# Nanobody mutations against ribosomal protein uS19

The target is small ribosomal subunit protein uS19 from Chlamydia felis.

Target sequence: MGRSLRKGPFVDHSLIKKVRAMNLLEKKAPIKTWSRRSMITPEMIGHTFEVHNGKKFLTVFVSETMVGHKLGEFSPTRMFKSHPVKKG

Starting nanobody, numbered sequentially along the chain: QLQLVESGGGLVQAGGSMRLSCAASGSISGYYMGWHRQAPGKQRELVAAIYKDVTVYDDSVKGRFTISRDNTKNTVYLQMNSLKVEDTAVYYCARANVGRNRRWYWGQGTQVTVSS

Modelled complex:
């Protein structure tokens, strides 16, 4: 079940506009986004996203099987080994 | 069978304006719509395109050209301002299905000639 069946799933308007612009230009450059909440739509298939996980961007290539999931599901906010904040 | 008929082309002096129209025999609202142009000796290039609330432009025409559409009339427009001699080309209206590996269907084109 999506977030709302009456109005369709949530998709950040600025994100879908970027996707549409890339599609109109036939460009394949990665699309940076912070919109972890956005549902993956069919228009996004074949695009590469750089999705922020709270600390850095993780690369997400969107395939047909991912439609209906949220972008954030593929950019987990897992702990990474961090470098010491002290001088090195 | 889809027909795209361009009109509004002709001769204009540099610095002038011209408005192209494209009448489609079918619906345009669910499709990519665009204008391409082909100058003598050059490859056809995308000038402007529109889909839903998104428009894109080639860098050489940004700020001078505006694509628009009227879905109720199945018509796409290209307003061309501050025309330059290098804008001289045959301008083609085009439609494409939304999706990957899109292929443009072009009209017959209309000549735009910009004289200095």
């Amino acid at each position: 079940m999506g977030r709302s069946l009456r109005k369709g799933p949530f998709v950040d308007h600025s994100l879908i506009k970027k996707v549409r612009a890339m599609n109109l230009l036939e460009k394949k450059a990665p699309i940076k986004t912070w919109s972890r909440r956005s549902m993956i739509t069919p228009e996004m298939i074949g695009h590469t996203f750089e999705v922020h996980n709270g600390k850095k961007f993780l690369t997400v290539f969107v395939s047909e099987t991912m439609v209906g999931h949220k972008l954030g599901e593929f950019s987990p906010t897992r702990m990474f080994k961090s470098h010491p904040v002290k001088k090195g | 069978q889809l027909q795209l008929v361009e009109s509004g082309g002709g001769l204009v002096q540099a610095g002038g304006s011209m408005r192209l129209s494209c009448a489609a025999s079918g619906s345009i609202s669910g499709y990519y719509m665009g204008w391409h142009r082909q100058a003598p000796g050059k490859q056809r290039e995308l000038v402007a395109a529109i889909y839903k609330d998104v428009t894109v432009y080639d860098d050489s025409v940004k700020g001078r050209f505006t694509i628009s559409r009227d879905n109720t009339k199945n018509t796409v427009y290209l307003q061309m301002n501050s025309l330059k001699v290098e804008d001289t080309a045959v301008y083609y209206c085009a439609r494409a299905n939304v999706g990957r590996n899109r292929r443009w269907y072009w009209g017959q084109g209309t000549q735009v000639t910009v004289s200095s």

All structures and binding effects described here come from computation, not experiment.

## Trial 1

Nanobody Y32, in CDR1, packs against target L24. With the starting design as the parent, what does Y32->L do?

Result: Predicted binding is greatly reduced, and no reliable pose emerges. Leucine is hydrophobic too, but it may lack the reach and flat surface of the ring.

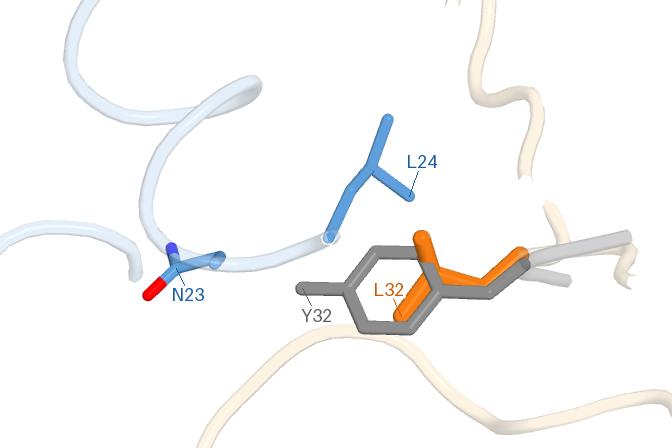
Y32->L near target N23 and L24, with the old side chain gray, the new one orange and target residues blue. Only one of the repeated predictions is pictured each time, with dashes for its possible hydrogen bonds; the description keeps to bonds found in a majority of the models.

## Trial 2

V98 in CDR3 has no stable contact with the target. Does the small enlargement V98->I matter?

Result: The design ranks lower than the parent. I98 finds no lasting partner either, while nanobody D53 loses its hydrogen bond to target H13 and settles against K17. The cost may be indirect.

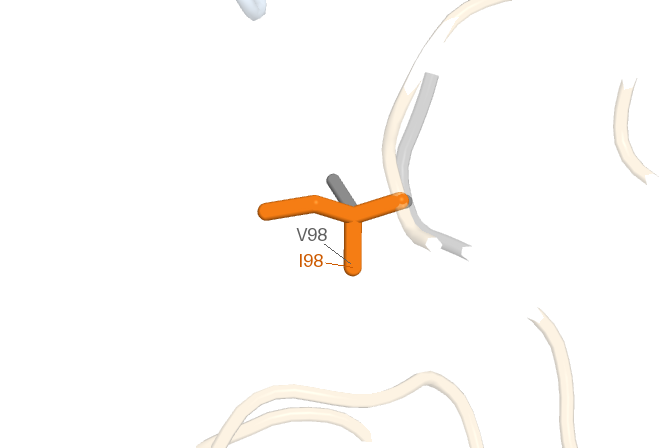
V98->I, with no target residue near enough to draw.

## Trial 3

In CDR2, Y51 lies against target R20 and L24, while D53 hydrogen-bonds to target H13 and forms a salt bridge with R20. How do Y51->L and D53->Q fare together?

Result: The pair is predicted to be strongly deleterious, and the nanobody cannot be placed with confidence. Losing the ring, the negative charge or both could be responsible.

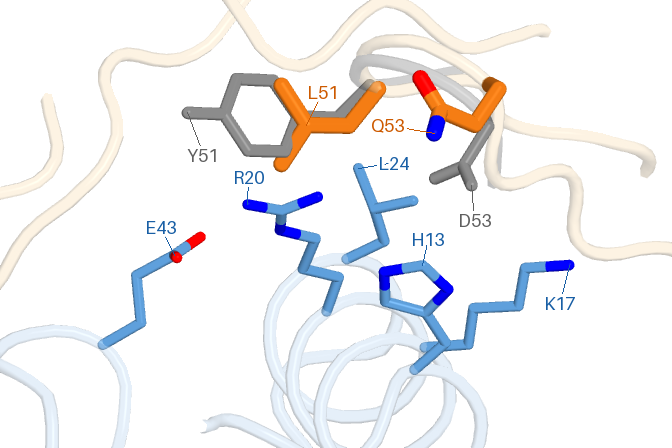
Y51->L and D53->Q with target H13, K17, R20, L24 and E43.

## Trial 4

Nanobody Y32 touches target L24, and K52 in CDR2 holds a positive charge near the likewise positive target R20. What follows from Y32->V with K52->E?

Result: The variant ranks far lower and has no dependable pose. This echoes trial 1, which also removes the ring at 32, although the charge reversal may contribute.

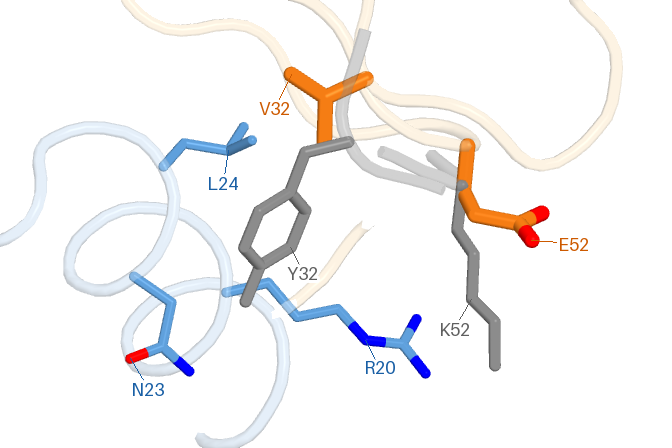
Y32->V and K52->E with target R20, N23 and L24.

## Trial 5

V56 in CDR2 sits against target A21, L24 and L25, and R100 in CDR3 rests on target I45. What is the effect of V56->Y plus R100->V?

Result: Predicted binding is sharply reduced, leaving the pose uncertain. Tyrosine may be too large for the hydrophobic helical patch that valine fits, but this trial cannot separate the mutations.

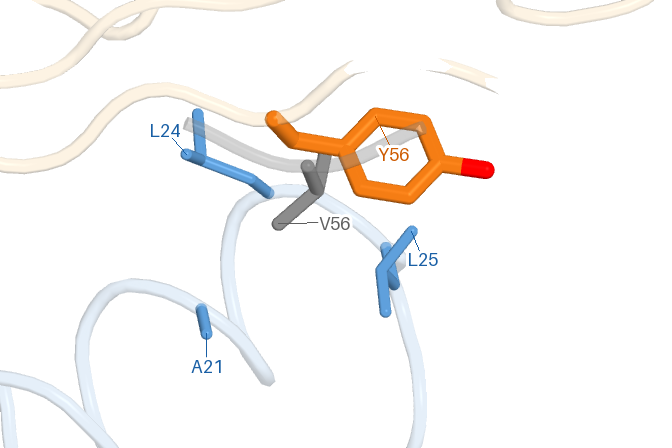
V56->Y with target A21, L24 and L25.

## Trial 6

In CDR3, R100 touches target I45. Nanobody R102 hydrogen-bonds to the backbone of target N23, contacts L24 and E26, and forms a salt bridge with E26. What happens with R100->W and R102->I?

Result: The combination is predicted to be neutral, and the parent stays. W100 lies against target K28, I45 and G46, with hydrogen bonds to K28 and the I45 backbone. I102 still touches target L24 and E26, and nanobody Y32 gains a hydrogen bond to target N23. The new contacts may offset the lost polar interactions of R102.

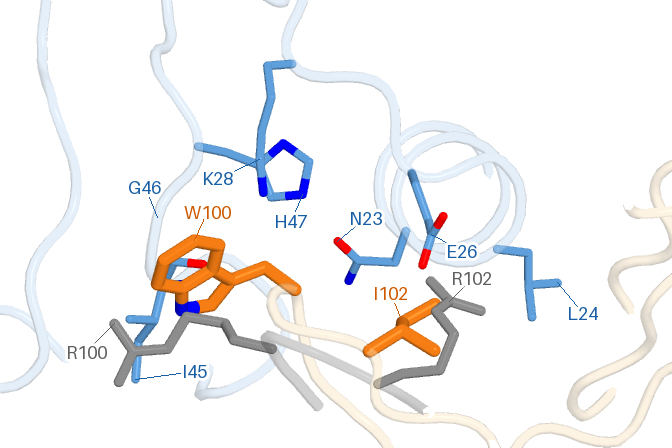
R100->W and R102->I with target N23, L24, E26, K28, I45 and G46.

## Trial 7

Nanobody K52 sits near target R20, and V54 in CDR2 nestles among target K17, R20, A21 and L24. How does K52->E with V54->L compare with the parent?

Result: It ranks lower. L54 keeps the same partners, but E52 forms no stable salt bridge. The pose moves: nanobody Y32 gains hydrogen bonds to target N23 and E43, while D53 and R102 lose theirs to target H13 and N23. The larger leucine may displace the nanobody, though neither mutation is tested alone.

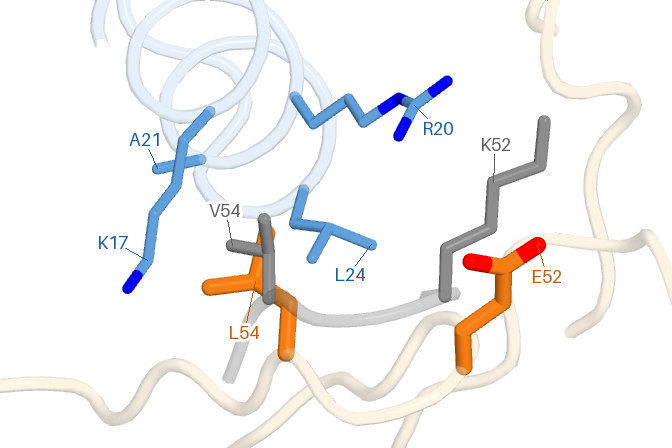
V54->L and K52->E with target K17, R20, A21 and L24.

## Trial 8

Nanobody D53 makes a hydrogen bond to target H13 and a salt bridge to R20, whereas V98 has no regular partner. What do D53->W and V98->I do together?

Result: Predicted binding is improved, and this design becomes the parent. W53 packs against target H13, I16 and K17, nanobody Y32 gains a hydrogen bond to target N23, and I98 remains without a stable contact. Since V98->I alone ranks lower, the gain probably depends on tryptophan, whose broad ring may make up for the lost polar contacts by covering the helix.

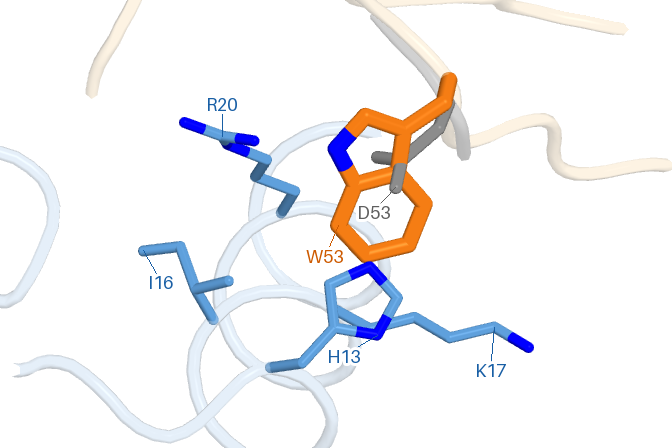
D53->W with target H13, I16, K17 and R20.

## Trial 9

N101 in CDR3 makes no persistent contact with the target. What comes of adding a negative charge through N101->D?

Result: The mutation is predicted to be beneficial and is carried forward. D101 has no stable target contact either, but nanobody Y32 now hydrogen-bonds to target E43, and both Y32 and I98 pack against it. Nanobody R102 stops packing against target E26. Aspartate may act by reshaping its arginine-rich loop.

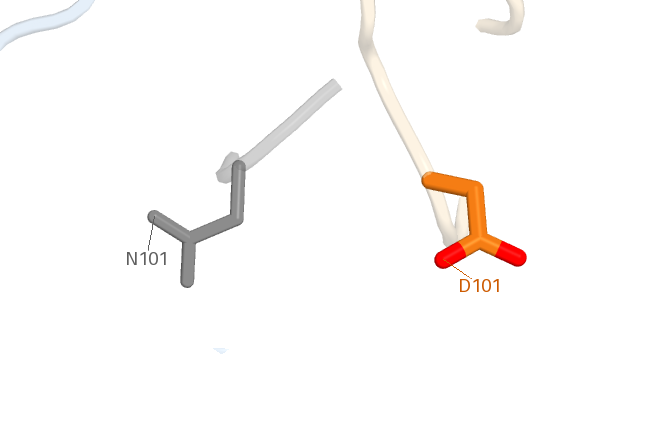
N101->D, with the old nanobody overlaid on the new pose and no target residue near enough to draw.

## Trial 10

G30 in CDR1, T55 in CDR2 and D101 in CDR3 all lack stable target contacts. How does the parent respond to G30->N, T55->I and D101->G?

Result: Predicted binding is essentially unchanged, and the mutations are not kept. None of the new residues engages the target steadily. Nanobody Y32 and Y51 lose contact with target E43, while W53 and R100 gain hydrogen bonds to target H13 and the G46 backbone, respectively. These shifts may cancel out.

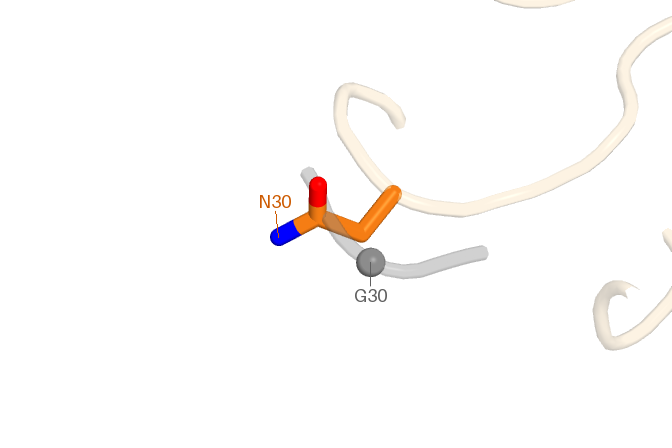
G30->N, with no target residue close enough to show.

## Trial 11

Nanobody Y31 has no stable contact, and G99 grazes target P42 and I45. R102 now touches target N23, lies near K28 and hydrogen-bonds to the I45 backbone. What do Y31->I, G99->S and R102->F produce?

Result: The design ranks far below the parent, with no trustworthy pose. Phenylalanine cannot replace arginine's side-chain hydrogen bonding, and serine may restrict CDR3, but any of the three mutations could be at fault.

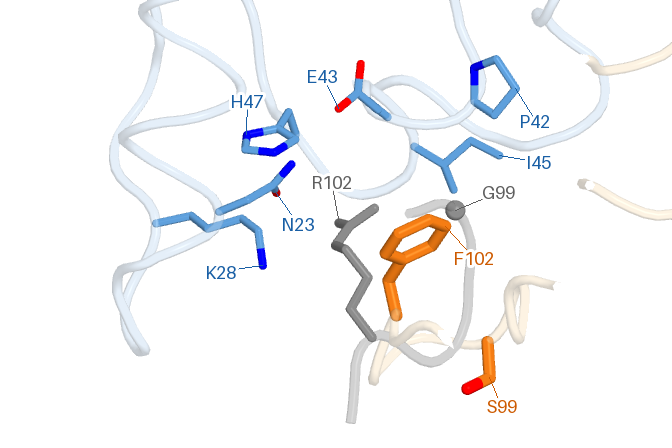
R102->F and G99->S with target N23, K28, P42, E43, I45 and H47.

## Trial 12

Nanobody V56 still contacts target A21, L24 and L25. How does V56->W fare on this hydrophobic patch?

Result: It is predicted to be highly deleterious, and no convincing pose is found. Together with trial 5, this suggests that the patch has room for a compact side chain but not a large aromatic one.

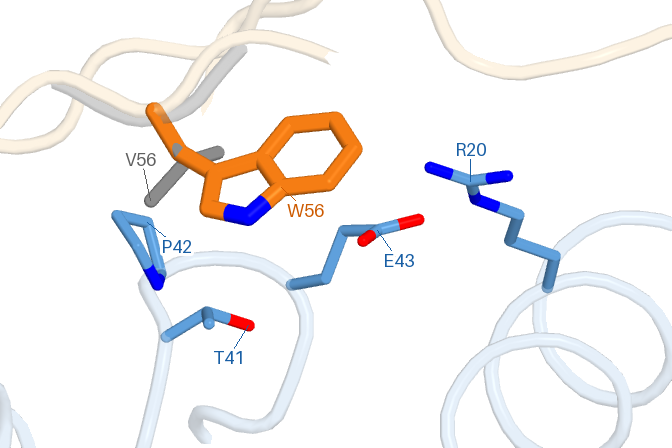
V56->W, with the old nanobody overlaid on the new pose beside target R20, T41, P42 and E43.

## Trial 13

I50 in CDR2 only brushes target L24, and I98 in CDR3 leans on target E43. What is the outcome of I50->Y with I98->L?

Result: Predicted binding is much reduced, and the placement is unreliable. Extra bulk at 50 or altered branching at 98 might disturb the loops, but the contacts do not settle the cause.

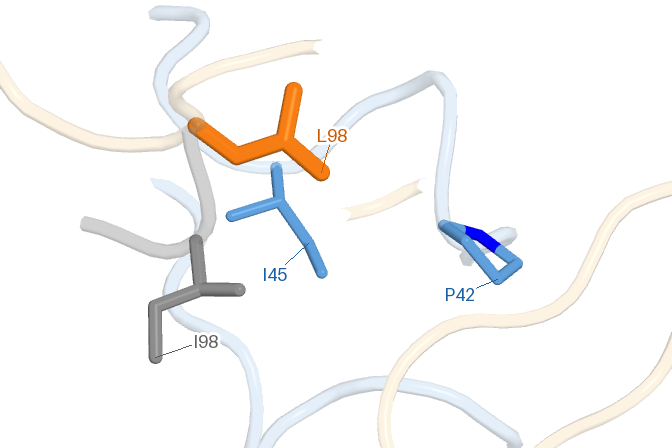
I98->L, with the old nanobody overlaid on the new pose beside target P42 and I45.

## Trial 14

Nanobody I98 touches target E43, and in this parent R100 forms a salt bridge with target E64. Where does I98->V with R100->Y rank?

Result: It ranks about level with the parent, which is retained. V98 keeps the contact with target E43, and Y100 has no stable partner. A new hydrogen bond from nanobody W104 to target E26 may compensate for the missing salt bridge.

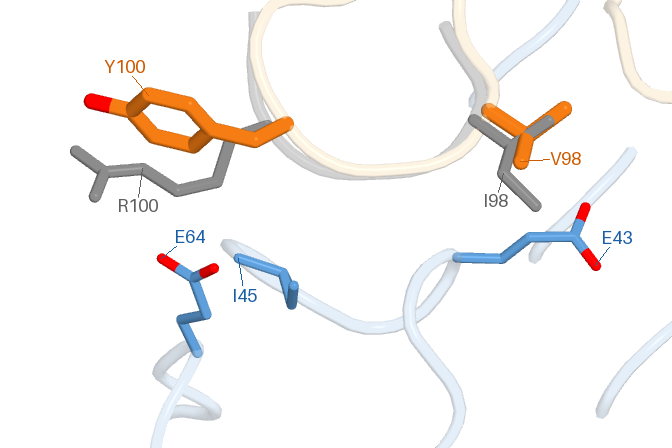
I98->V and R100->Y with target E43, I45 and E64.

## Trial 15

Nanobody Y51 now packs against target R20 and E43. What happens when Y51->F removes its hydroxyl?

Result: The variant ranks far lower and yields no reliable pose. The hydroxyl may matter in this parent, but the packing contacts alone do not explain so large a loss.

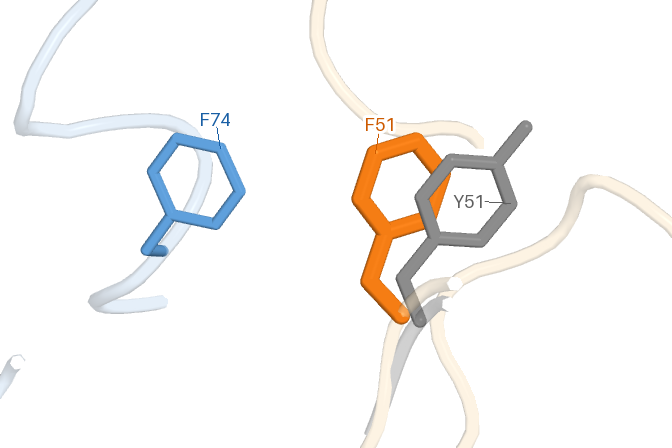
Y51->F, with the old nanobody overlaid on the new pose beside target F74.

## Trial 16

Nanobody R100 pairs with target E64. What does R100->Y do on its own?

Result: Predicted binding is greatly reduced, and the pose is unresolved. The lost salt bridge is not a sufficient explanation, because trial 14 also loses it and is neutral. The effect appears to depend on the surrounding sequence.

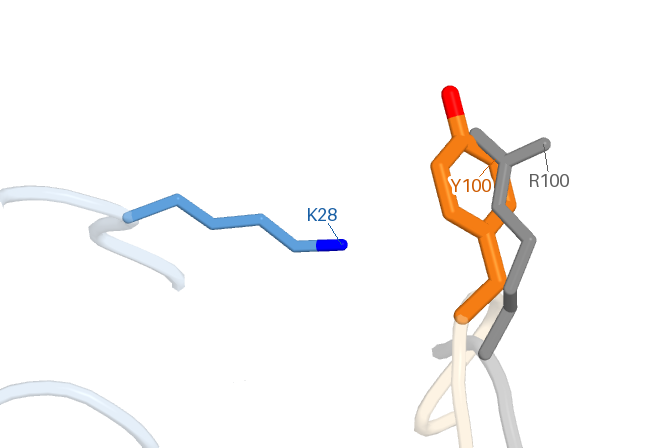
R100->Y, with the old nanobody overlaid on the new pose beside target K28.

## Trial 17

Nanobody Y51 contacts target R20 and E43, W53 covers target H13, I16 and K17, and R100 pairs with target E64. How do Y51->F, W53->D and R100->Y behave together?

Result: The set is predicted to be neutral and is not adopted. F51 keeps the tyrosine's partners, D53 restores the hydrogen bond to target H13 and the salt bridge to R20, and Y100 touches target I45. Nanobody W104 hydrogen-bonds to target E26. Two individually deleterious mutations are tolerated here, perhaps because D53 anchors the pose.

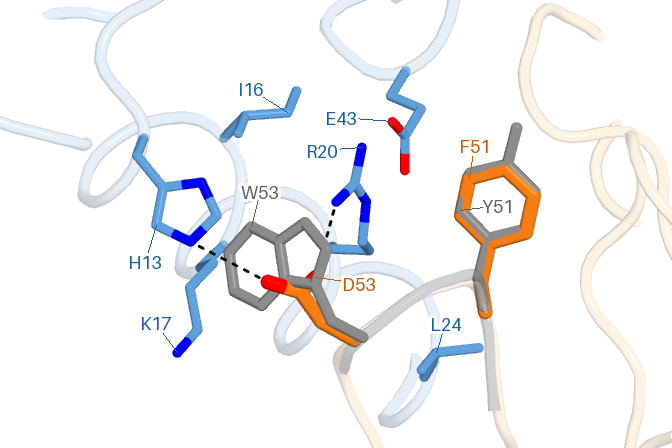
W53->D and Y51->F with target H13, I16, K17, R20, L24 and E43.

## Trial 18

Nanobody I98 rests against target E43. What is the effect of I98->V alone?

Result: Predicted binding is about the same, so the parent keeps I98. V98 still reaches target E43, although nanobody V54 loses contact with target A21. The extra carbon of isoleucine seems to add little in this background.

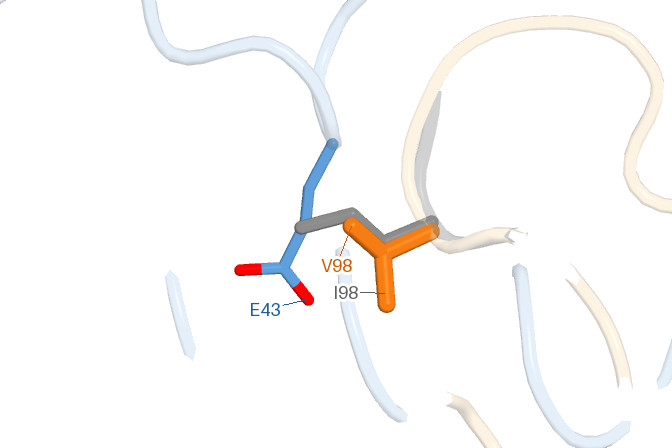
I98->V with target E43.

## Trial 19

The parent still has Y51 against target R20 and E43, W53 against target H13, I16 and K17, and R100 paired with target E64. What do Y51->F, W53->D and R100->G give?

Result: The design ranks slightly higher and becomes the parent. F51 holds target R20 and E43, D53 regains its polar contacts with target H13 and R20, and G100 only skims target I45. Nanobody W104 again hydrogen-bonds to target E26. Only position 100 differs from trial 17, so glycine may suit this loop a little better than tyrosine, possibly through its backbone freedom.

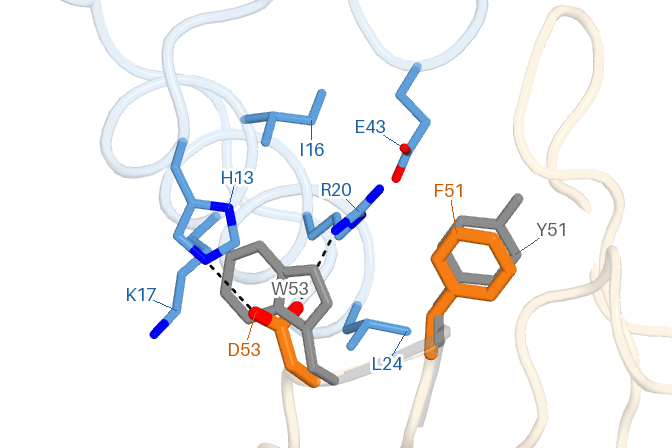
W53->D and Y51->F beside target H13, I16, K17, R20, L24 and E43.

## The final design

The best design is that of trial 19: QLQLVESGGGLVQAGGSMRLSCAASGSISGYYMGWHRQAPGKQRELVAAIFKDVTVYDDSVKGRFTISRDNTKNTVYLQMNSLKVEDTAVYYCARANIGGDRRWYWGQGTQVTVSS

It carries Y51->F, V98->I, R100->G and N101->D, with position 53 back to its original aspartate. It ranks far higher than the starting nanobody, and its interface is predicted with moderate confidence.

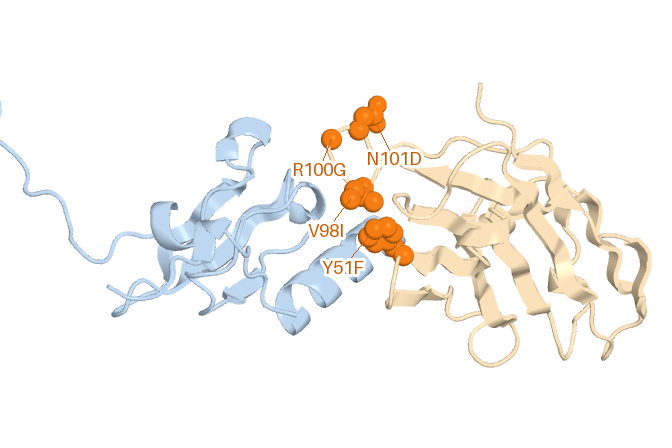
The final complex, with the target pale blue, the nanobody pale orange and side chains that differ from the start as orange spheres.

## What this target wants from a binder

The predictions favor compact hydrophobic side chains against the target helix around A21, L24 and L25, supplied by nanobody A49, V54 and V56 along with framework L46. Beside them, they favor tyrosine at 32, which hydrogen-bonds to target N23 and E43, and an aromatic ring at 51 against target R20 and E43. Phenylalanine at 51 is tolerated only in the variants that also have D53 and a replacement for R100.

Nanobody position 53 has two workable options in the models: aspartate for polar contacts with target H13 and R20, or tryptophan for packing against the same helix.

In CDR3, the predictions favor isoleucine or valine at 98 against target E43, arginine at 102 for hydrogen bonds to the target backbone at P42, E43 and I45, and W104 for a hydrogen bond to target E26. D101 and G100 make little or no direct contact and may act through loop shape.

The predictions argue against small aliphatic residues at 32 and large aromatics at 56, and the designs that place glutamate at 52 near target R20 both rank lower. They also caution against adding up single mutations, since the effects at 51, 98 and 100 change with the rest of the sequence.